# Antibody Fv variants against a Burkholderiales heavy metal transporter

Target, a heavy metal transporter from Burkholderiales (possibly a single domain): MIKLSIPDMSCGHCAGVITKTIKELDHDAVIAFDMPARTALLNTTAAQERVVASLADAGYPATVAR

Starting Fv, with heavy (HC) and light (LC) chains each numbered sequentially: VH: EVQLVESGGGLVQPGGSLRLSCAASGLTISRYDMSWVRQAPGKGLEWVSVFSALDNTANADSVKGRFTISRDNSKNTLYLQMNSLRAEDTAVYYCARIYGRGWFDVWGQGTTVTVSS VL: DIQMTQSPSSLSASVGDRVTITCRASQSIGDDLNWYQQKPGKAPKLLIYAASTLQSGVPSRFSGSGSGTDFTLTISSLQPEDFAIYYCQEMNLEKLRATFGPGTKVDIK

This is the structural model for those sequences.
């Protein structure tokens, strides 16, 4: 379980792009968004570094929390 | 080296049709919201159309029903089909990538469309 | 749809001057306001995004401020290469619609 801080995730479109990006790495990933906090909880087999790099490439730089 | 290269501009009569292409290199266009923006001679920038990373589209009211944005992922190319062209469609047409919360961070050099009798 | 205005429509200034350009949105857009520079015969170039964040490679003499409806682009010390037209822009990602301001032309005396 990885918690991501995604400051530029401001709307449903942003969440949709983030979901698409993560699903390209791991089709079976499970994602829960907290839009007010601009965070996502992620259950995935993809490497943490790949997830962060792919999100940054897609326009949504993320940092790992806790 | 991210690059967008527009092509397909030219001189066309009113009522005619033209298809613009935007070939991308250094980025995969299906991952991004992609847009056409135009600029009439001596005028400002005008947003024309968007093809989103989620496969949704939108057009400016000034071109709705006449212009169609499309994408061919196998060629990494964005298109703008322009029908029923009018003199006011005369402009330089730019292709651009939209990043993050809606800023146009990569632009092509533009292709010129002239609609004249 | 959001209407964008810019002030002034044009200005002339000397090298070294502080230049201020304003942009106003017809309704609140938070900090979703971006600034572009366009030189004659060239494509626009992103300068500032999210109201105040400087794009990579843009000189530090450019800065942006504001939120809501009123936004400012400042050039702290005008250089000869800053002769250009400056545009503000917003985008509504939910509706997939964008609007550019009418532009401000900056001429160097």
């Amino acid at each position: 379980m990885i918690k991501l801080s995604i400051p530029d995730m401001s709307c449903g479109h942003c969440a949709g792009v983030i979901t698409k990006t993560i699903k390209e790495l791991d089709h079976d990933a499970v994602i829960a968004f907290d839009m007010p906090a601009r965070t996502a909880l992620l259950n995935t087999t993809a490497a943490q570094e790949r997830v962060v790099a792919s999100l940054a490439d897609a326009g949504y730089p993320a940092t790992v929390a806790r | 080296e991210v690059q967008l290269v527009e092509s397909g501009g030219g001189l066309v009569q009113p009522g005619g049709s033209l298809r613009l292409s935007c070939a991308a290199s250094g980025l995969t266009i299906s991952r991004y919201d992609m847009s056409w923006v135009r600029q009439a001679p001596g005028k400002g920038l005008e947003w024309v159309s968007v093809f989103s990373a989620l496969d949704n589209t939108a057009n400016a009211d000034s071109v709705k029903g006449r212009f169609t944005i499309s994408r061919d992922n196998s060629k990494n190319t964005l298109y703008l089909q322009m029908n029923s062209l009018r003199a006011e469609d005369t402009a330089v047409y730019y292709c651009a990538r939209i990043y993050g919360r809606g800023w146009f961070d990569v632009w092509g050099q533009g292709t010129t469309v002239t609609v004249s009798s | 749809d959001i209407q964008m205005t810019q002030s002034p429509s044009s200005l002339s200034a000397s090298v070294g001057d502080r230049v201020t350009i304003t942009c106003r949105a017809s309704q609140s857009i938070g900090d979703d306001l971006n600034w572009y520079q366009q030189k004659p015969g060239k494509a626009p170039k992103l300068l500032i995004y999210a109201a105040s964040t400087l794009q990579s490679g843009v000189p530090s003499r450019f800065s942006g401020s504001g939120s809501g409806t009123d936004f400012t682009l400042t050039i702290s010390s005008l250089q000869p290469e800053d002769f250009a037209i400056y545009y503000c822009q917003e985008m509504n990602l939910e509706k997939l619609r964008a609007t550019f301001g009418p532009g401000t032309k900056v001429d160097i005396k």

All structures and shifts in binding described here are predictions, not measurements.

## CDR-H1, CDR-H2 and CDR-L3

The first variant makes the change A53G in CDR-H2, where HC Ala53 hydrogen bonds through its backbone to target Lys20. Predicted affinity falls. Glycine keeps that bond, so the contacts do not explain the loss, though a more flexible loop might. The starting design remains the template, the best so far and the base for the next variant.

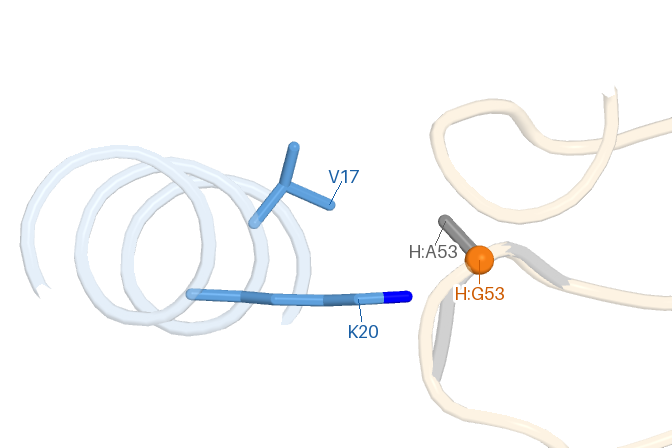
HC A53G near target Val17 and Lys20, with the old side chain gray, the new one orange and target residues blue. Only one of the repeated predictions is pictured each time, with dashes for its possible hydrogen bonds; the text follows the consensus of the predictions, so the two can differ.

HC D33F replaces a CDR-H1 aspartate that lies against target His13 and hydrogen bonds to it. The change is predicted to be severely damaging, and no reliable binding pose emerges. Phenylalanine cannot supply the hydrogen bond, and its ring is probably too large for the space beside the histidine.

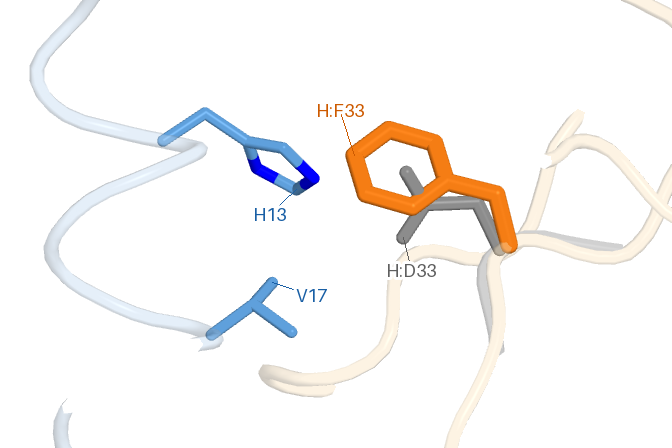
HC D33F laid onto the template's pose, with target His13 and Val17.

HC A58V in CDR-H2 comes paired with LC N92D in CDR-L3. Neither original residue touches the target consistently. The variant is expected to be a stronger binder and becomes the template. The new side chains make no lasting contact either, but LC Leu96 now rests on target His13. An indirect effect on loop shape is plausible, and neither change can be credited alone.

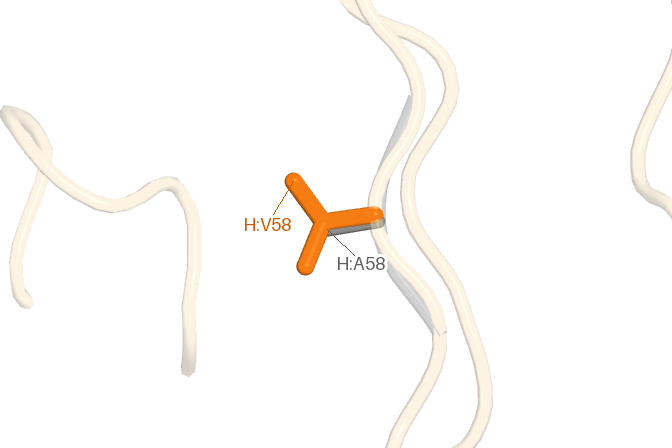
HC A58V, with no target residue close enough to be drawn.

HC L54F and LC L93S alter two leucines. HC Leu54 covers target His13, Gly16, Val17 and Lys20, while LC Leu93 meets target Cys11 and His13. Predicted affinity falls steeply, and the complex cannot be placed with confidence. A rigid ring may fit poorly against the target helix, and serine gives up nonpolar surface, but their effects cannot be separated.

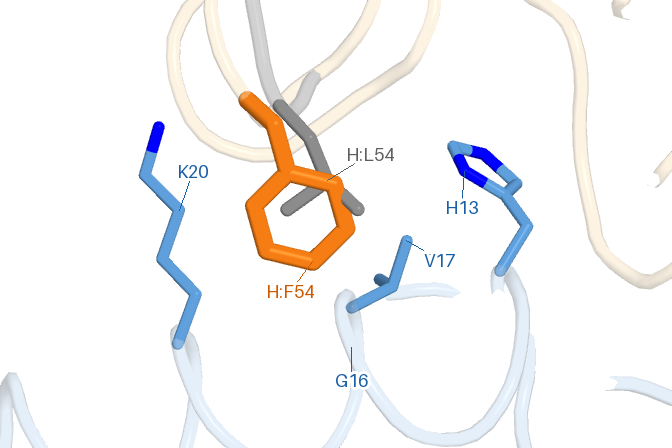
HC L54F with target His13, Gly16, Val17 and Lys20.

## CDR-H3 and neighbouring loops

HC R101D reverses a charge in CDR-H3. The arginine lies along target Asp8 and Ser10 and forms a salt bridge with Asp8, although it also sits near the positive target Arg38. The change is expected to reduce affinity greatly. No dependable pose is found, probably because attraction to Asp8 has turned into repulsion.

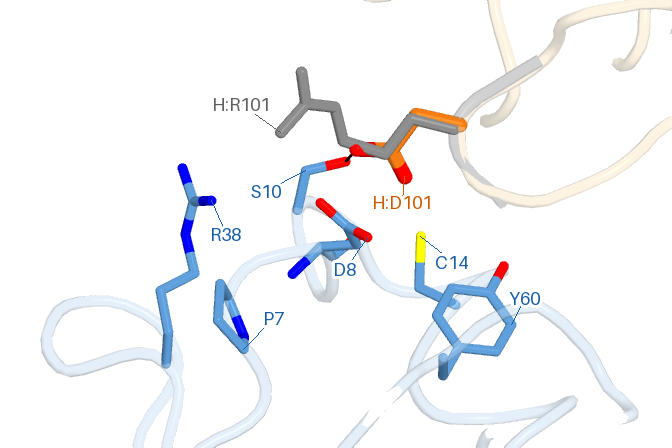
HC R101D with target Pro7, Asp8, Ser10 and Arg38.

HC Y99L removes a tyrosine that hydrogen bonds to the backbone of target Ala56 and leans on target Gly59. Predicted affinity rises, and the change joins the template. Leucine sits against target Ala58 and Gly59, small residues whose surface may suit a compact aliphatic group. The gain comes even though HC Tyr32 loses its contacts with target Ala58 and the Asp57 backbone, and LC Glu94 its bond to target Gly12.

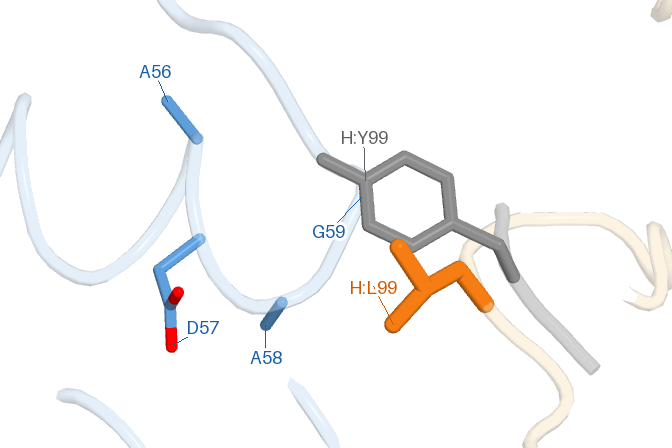
HC Y99L beside target Ala56, Asp57, Ala58 and Gly59.

HC L54M and HC R101H together replace the leucine on target His13, Gly16 and Val17 and the arginine paired with target Asp8. This variant is expected to be a much weaker binder. Methionine reaches only Gly16, while histidine touches Asp8 and bonds to its backbone without a salt bridge. HC Leu99 also leaves target Gly59. Both the thinner packing and the missing charge pair may contribute.

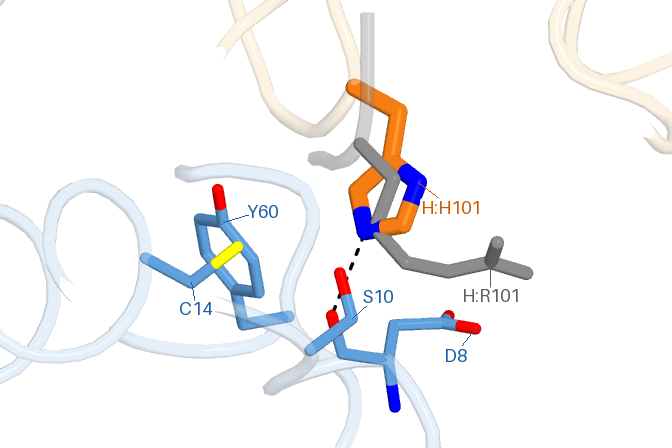
HC R101H with target Asp8, Ser10, Cys14 and Tyr60.

HC A53Y puts a large ring where alanine offers just a backbone bond to target Lys20. The change is predicted to be highly damaging. Tyrosine keeps that bond, contacts target Val17 and Lys20, and hydrogen bonds to target Glu24. However, the pose shifts, parting HC Ser30 from Lys20 and HC Arg101 from target Ser10. The added bulk seems to gain local contacts at the expense of the overall fit.

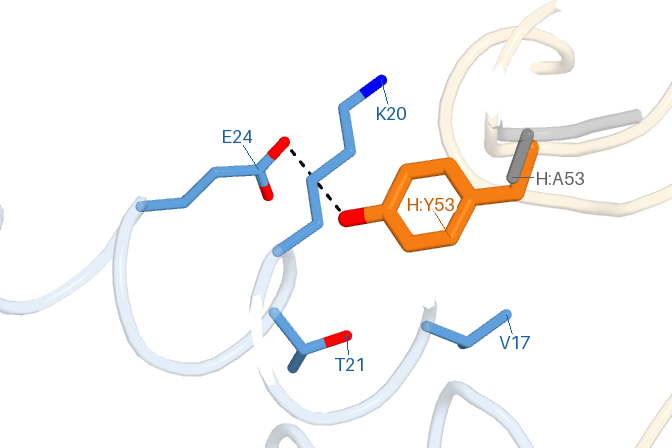
HC A53Y with target Val17, Lys20, Thr21 and Glu24.

HC L99H and LC L96N put polar groups in place of two leucines, the first on target Ala58 and Gly59 and the second on target His13. Predicted affinity falls. HC His99 retains the packing and adds bonds to the backbone of target Asp57 and Gly59, but LC Asn96 only grazes His13. The new bonds may not repay the cost of stripping water from polar groups and losing a nonpolar contact.

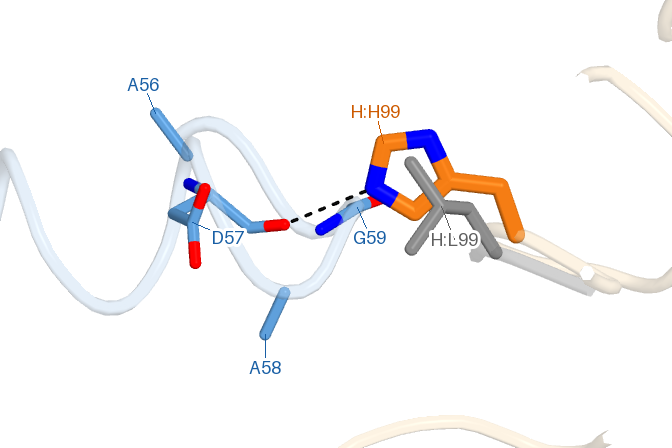
HC L99H near target Ala56, Asp57, Ala58 and Gly59.

HC G100F adds a side chain to a glycine whose backbone hydrogen bonds to target Ala58 and Tyr60. It is expected to reduce affinity sharply, and the modelled docking becomes uncertain. The loop probably passes too close to the target to admit a ring, or needs a backbone shape that glycine adopts most easily.

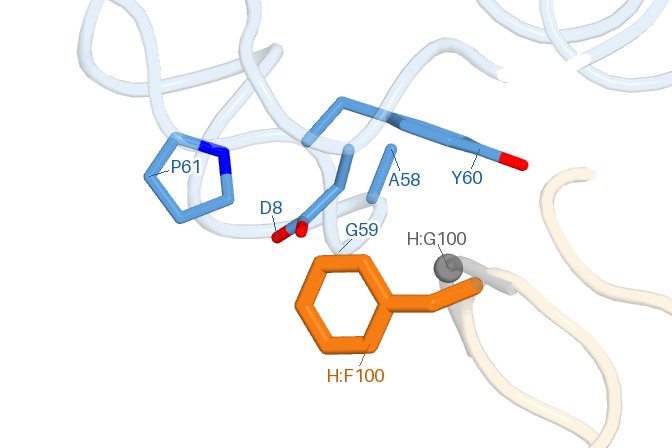
HC G100F among target Asp8, Ala58, Gly59, Tyr60 and Pro61.

## The loops around target Asp8

HC W103R exchanges a CDR-H3 tryptophan that rests against target Asp8. The change is predicted to be advantageous and is carried into the template. The new arginine forms a salt bridge with Asp8 alongside that of HC Arg101, and a cation likely suits this carboxylate better than an indole does.

Nearby contacts rearrange. HC Tyr32 regains target Ala58 and the Asp57 backbone, and HC Arg101 bonds to the backbone of target Pro7 while leaving Ser10. HC Leu99 loses target Ala58, and HC Gly100 loses its bond to target Tyr60.

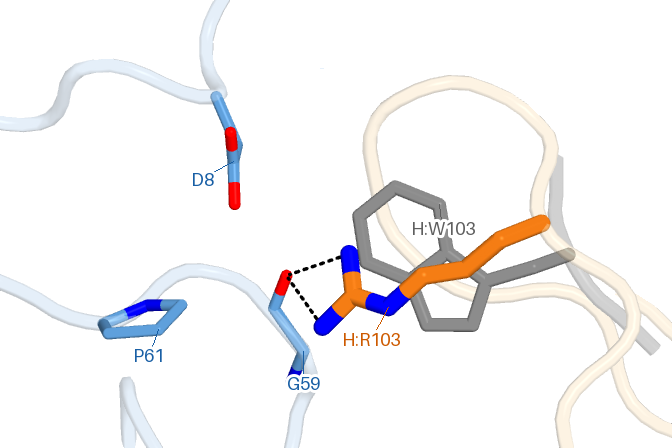
HC W103R with target Asp8, Gly59 and Pro61.

HC R103I is combined with LC E94T. In the template, HC Arg103 pairs with target Asp8, and LC Glu94 lies on target Cys11 and bonds to the backbone of target Gly12. The variant is expected to be a weaker binder. Isoleucine has no stable contact, threonine hardly reaches Cys11, and LC Leu93 slips off target His13. Either shortened side chain could account for the decline.

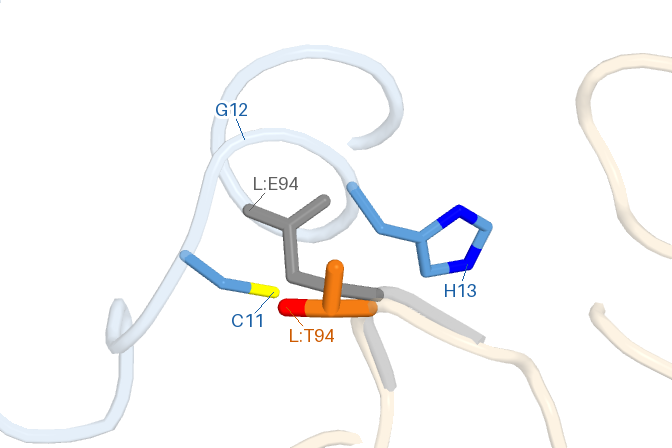
LC E94T beside target Cys11, Gly12 and His13.

HC R101Y substitutes a ring for the arginine that engages target Asp8 and the Pro7 backbone, close to target Arg38. Predicted affinity falls. Tyrosine preserves the Pro7 bond, lies against Asp8 and target Ser10, and gains hydrogen bonds with Ser10 and Arg38. These probably make up only in part for the lost salt bridge. Elsewhere, HC Arg31 loses its salt bridge to target Glu24, and LC Leu96 leaves target His13.

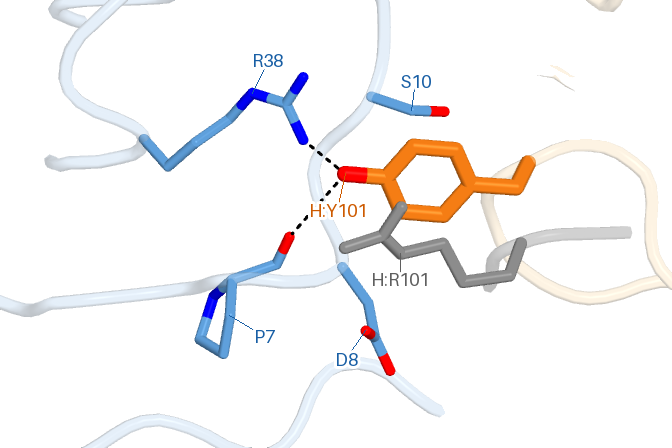
HC R101Y with target Pro7, Asp8, Ser10 and Arg38.

HC A53Y returns with HC R101N, changing both the alanine bonded to target Lys20 and the arginine on target Pro7 and Asp8. The pair is predicted to be very damaging. Tyrosine again meets target Val17 and Lys20 while HC Ser30 loses its bond, and asparagine only brushes target Asp8 and Arg38. Because A53Y alone is already costly, the asparagine's share is unclear.

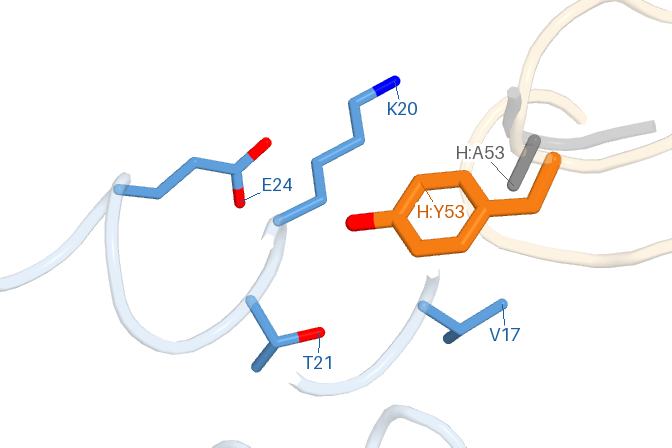
HC A53Y in the paired variant, with target Val17, Lys20, Thr21 and Glu24.

## The target's aspartates and cysteines

HC Y32N accompanies HC R103K. The tyrosine bonds to both side chain and backbone of target Asp57 and touches target Ala58, while the arginine pairs with target Asp8. The changes are predicted to be tolerated, with no clear gain, so the template stays. Asparagine keeps the Asp57 backbone bond, lysine keeps the salt bridge, and HC Ala53 picks up target Val17. This suggests that charge matters more than exact shape at HC position 103, although the two changes could offset each other.

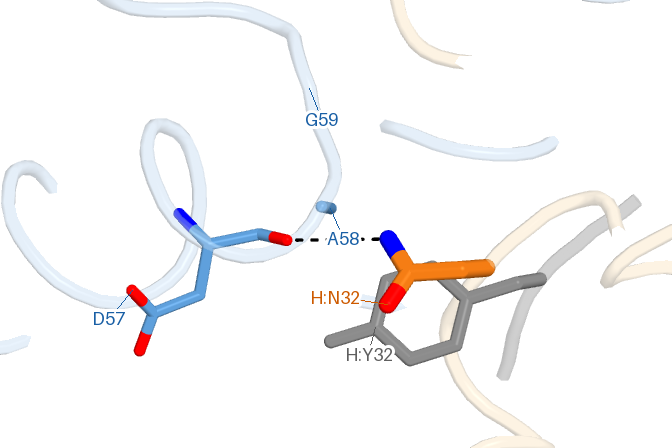
HC Y32N near target Asp57, Ala58 and Gly59.

HC R101E places an acid where arginine holds target Asp8 and the Pro7 backbone. Predicted affinity falls a long way. Glutamate loses those interactions and brings its negative charge close to Asp8. Together with R101D, this suggests that Asp8, more than the nearby target Arg38, sets the charge preferred here.

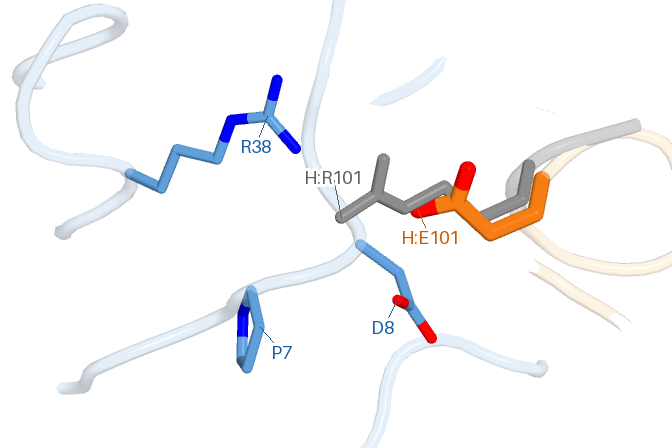
HC R101E with target Pro7, Asp8 and Arg38.

LC L93M swaps a CDR-L3 leucine that sits on target His13. Predicted affinity is essentially unchanged, and the template keeps leucine. Methionine contacts target Cys14 instead, apparently trading one nonpolar contact for another of similar worth.

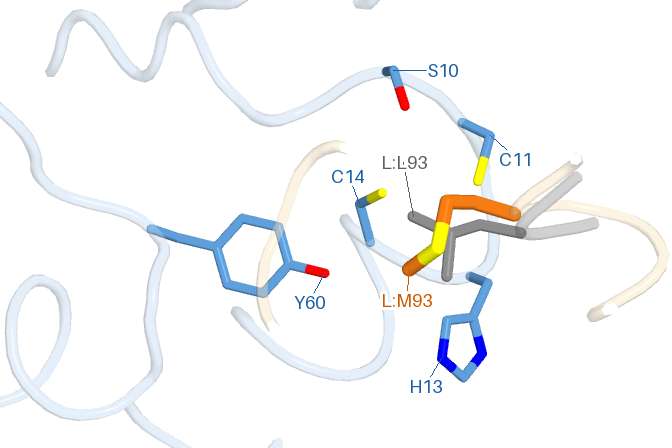
LC L93M with target Ser10, Cys11, His13, Cys14 and Tyr60.

HC R101L puts a nonpolar side chain in place of the arginine bonded to target Pro7 and Asp8. The variant is expected to be a far weaker binder. Leucine still touches Asp8 but makes neither the salt bridge nor the hydrogen bond. Relief from the like charge of target Arg38 seems a poor return for those losses.

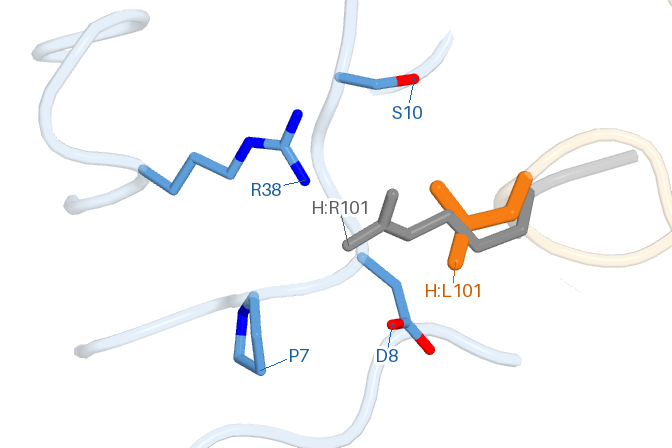
HC R101L beside target Pro7, Asp8, Ser10 and Arg38.

## The whole interface

The best design carries HC A58V, HC Y99L, HC W103R and LC N92D, and is expected to be a much stronger binder than the starting Fv.

Its sequence: VH: EVQLVESGGGLVQPGGSLRLSCAASGLTISRYDMSWVRQAPGKGLEWVSVFSALDNTVNADSVKGRFTISRDNSKNTLYLQMNSLRAEDTAVYYCARILGRGRFDVWGQGTTVTVSS VL: DIQMTQSPSSLSASVGDRVTITCRASQSIGDDLNWYQQKPGKAPKLLIYAASTLQSGVPSRFSGSGSGTDFTLTISSLQPEDFAIYYCQEMDLEKLRATFGPGTKVDIK

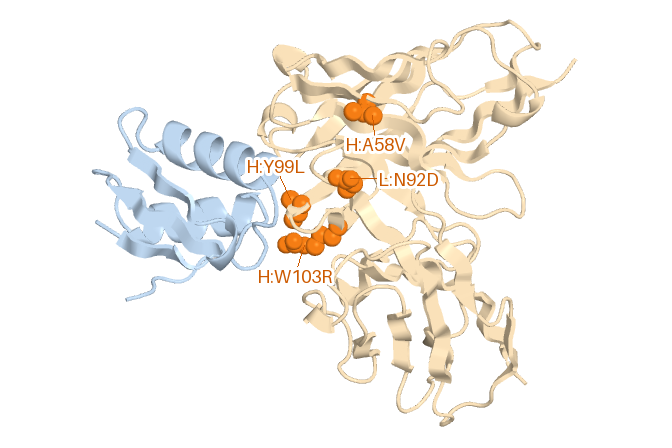
The whole final complex, with the target pale blue, the binder pale orange and side chains that differ from the start as orange spheres.

The predictions favor positive charge around target Asp8. Arginine is preferred at HC position 101, where it also reaches the target's Pro7 backbone. Tyrosine, which keeps that bond, is the least costly replacement, whereas acids and leucine are strongly disfavored. At HC position 103, arginine outperforms tryptophan, and lysine appears acceptable in the one pairing tried. Next to target Ala58 and Gly59, the preference is for leucine at HC position 99 and glycine at 100.

Along the target helix from His13 to Glu24, the predictions favor keeping HC Asp33 as a hydrogen bond partner for His13, a small alanine at HC position 53, and probably leucine at 54. HC Ser30, Arg31 and Tyr32 add polar links to target Lys20, Glu24 and Asp57, respectively. In the light chain, nonpolar residues at 93 and 96 and glutamate at 94 appear to suit the target stretch from Cys11 to Cys14, though that evidence comes mostly from paired changes. HC Val58 and LC Asp92 are worth keeping together despite making no steady contact.

The changes to avoid are aromatic rings at HC positions 33, 53 and 100, and any that give up a salt bridge to target Asp8. Extra contacts at one position do not raise predicted affinity here when they come with a shifted pose or the loss of that charge pairing.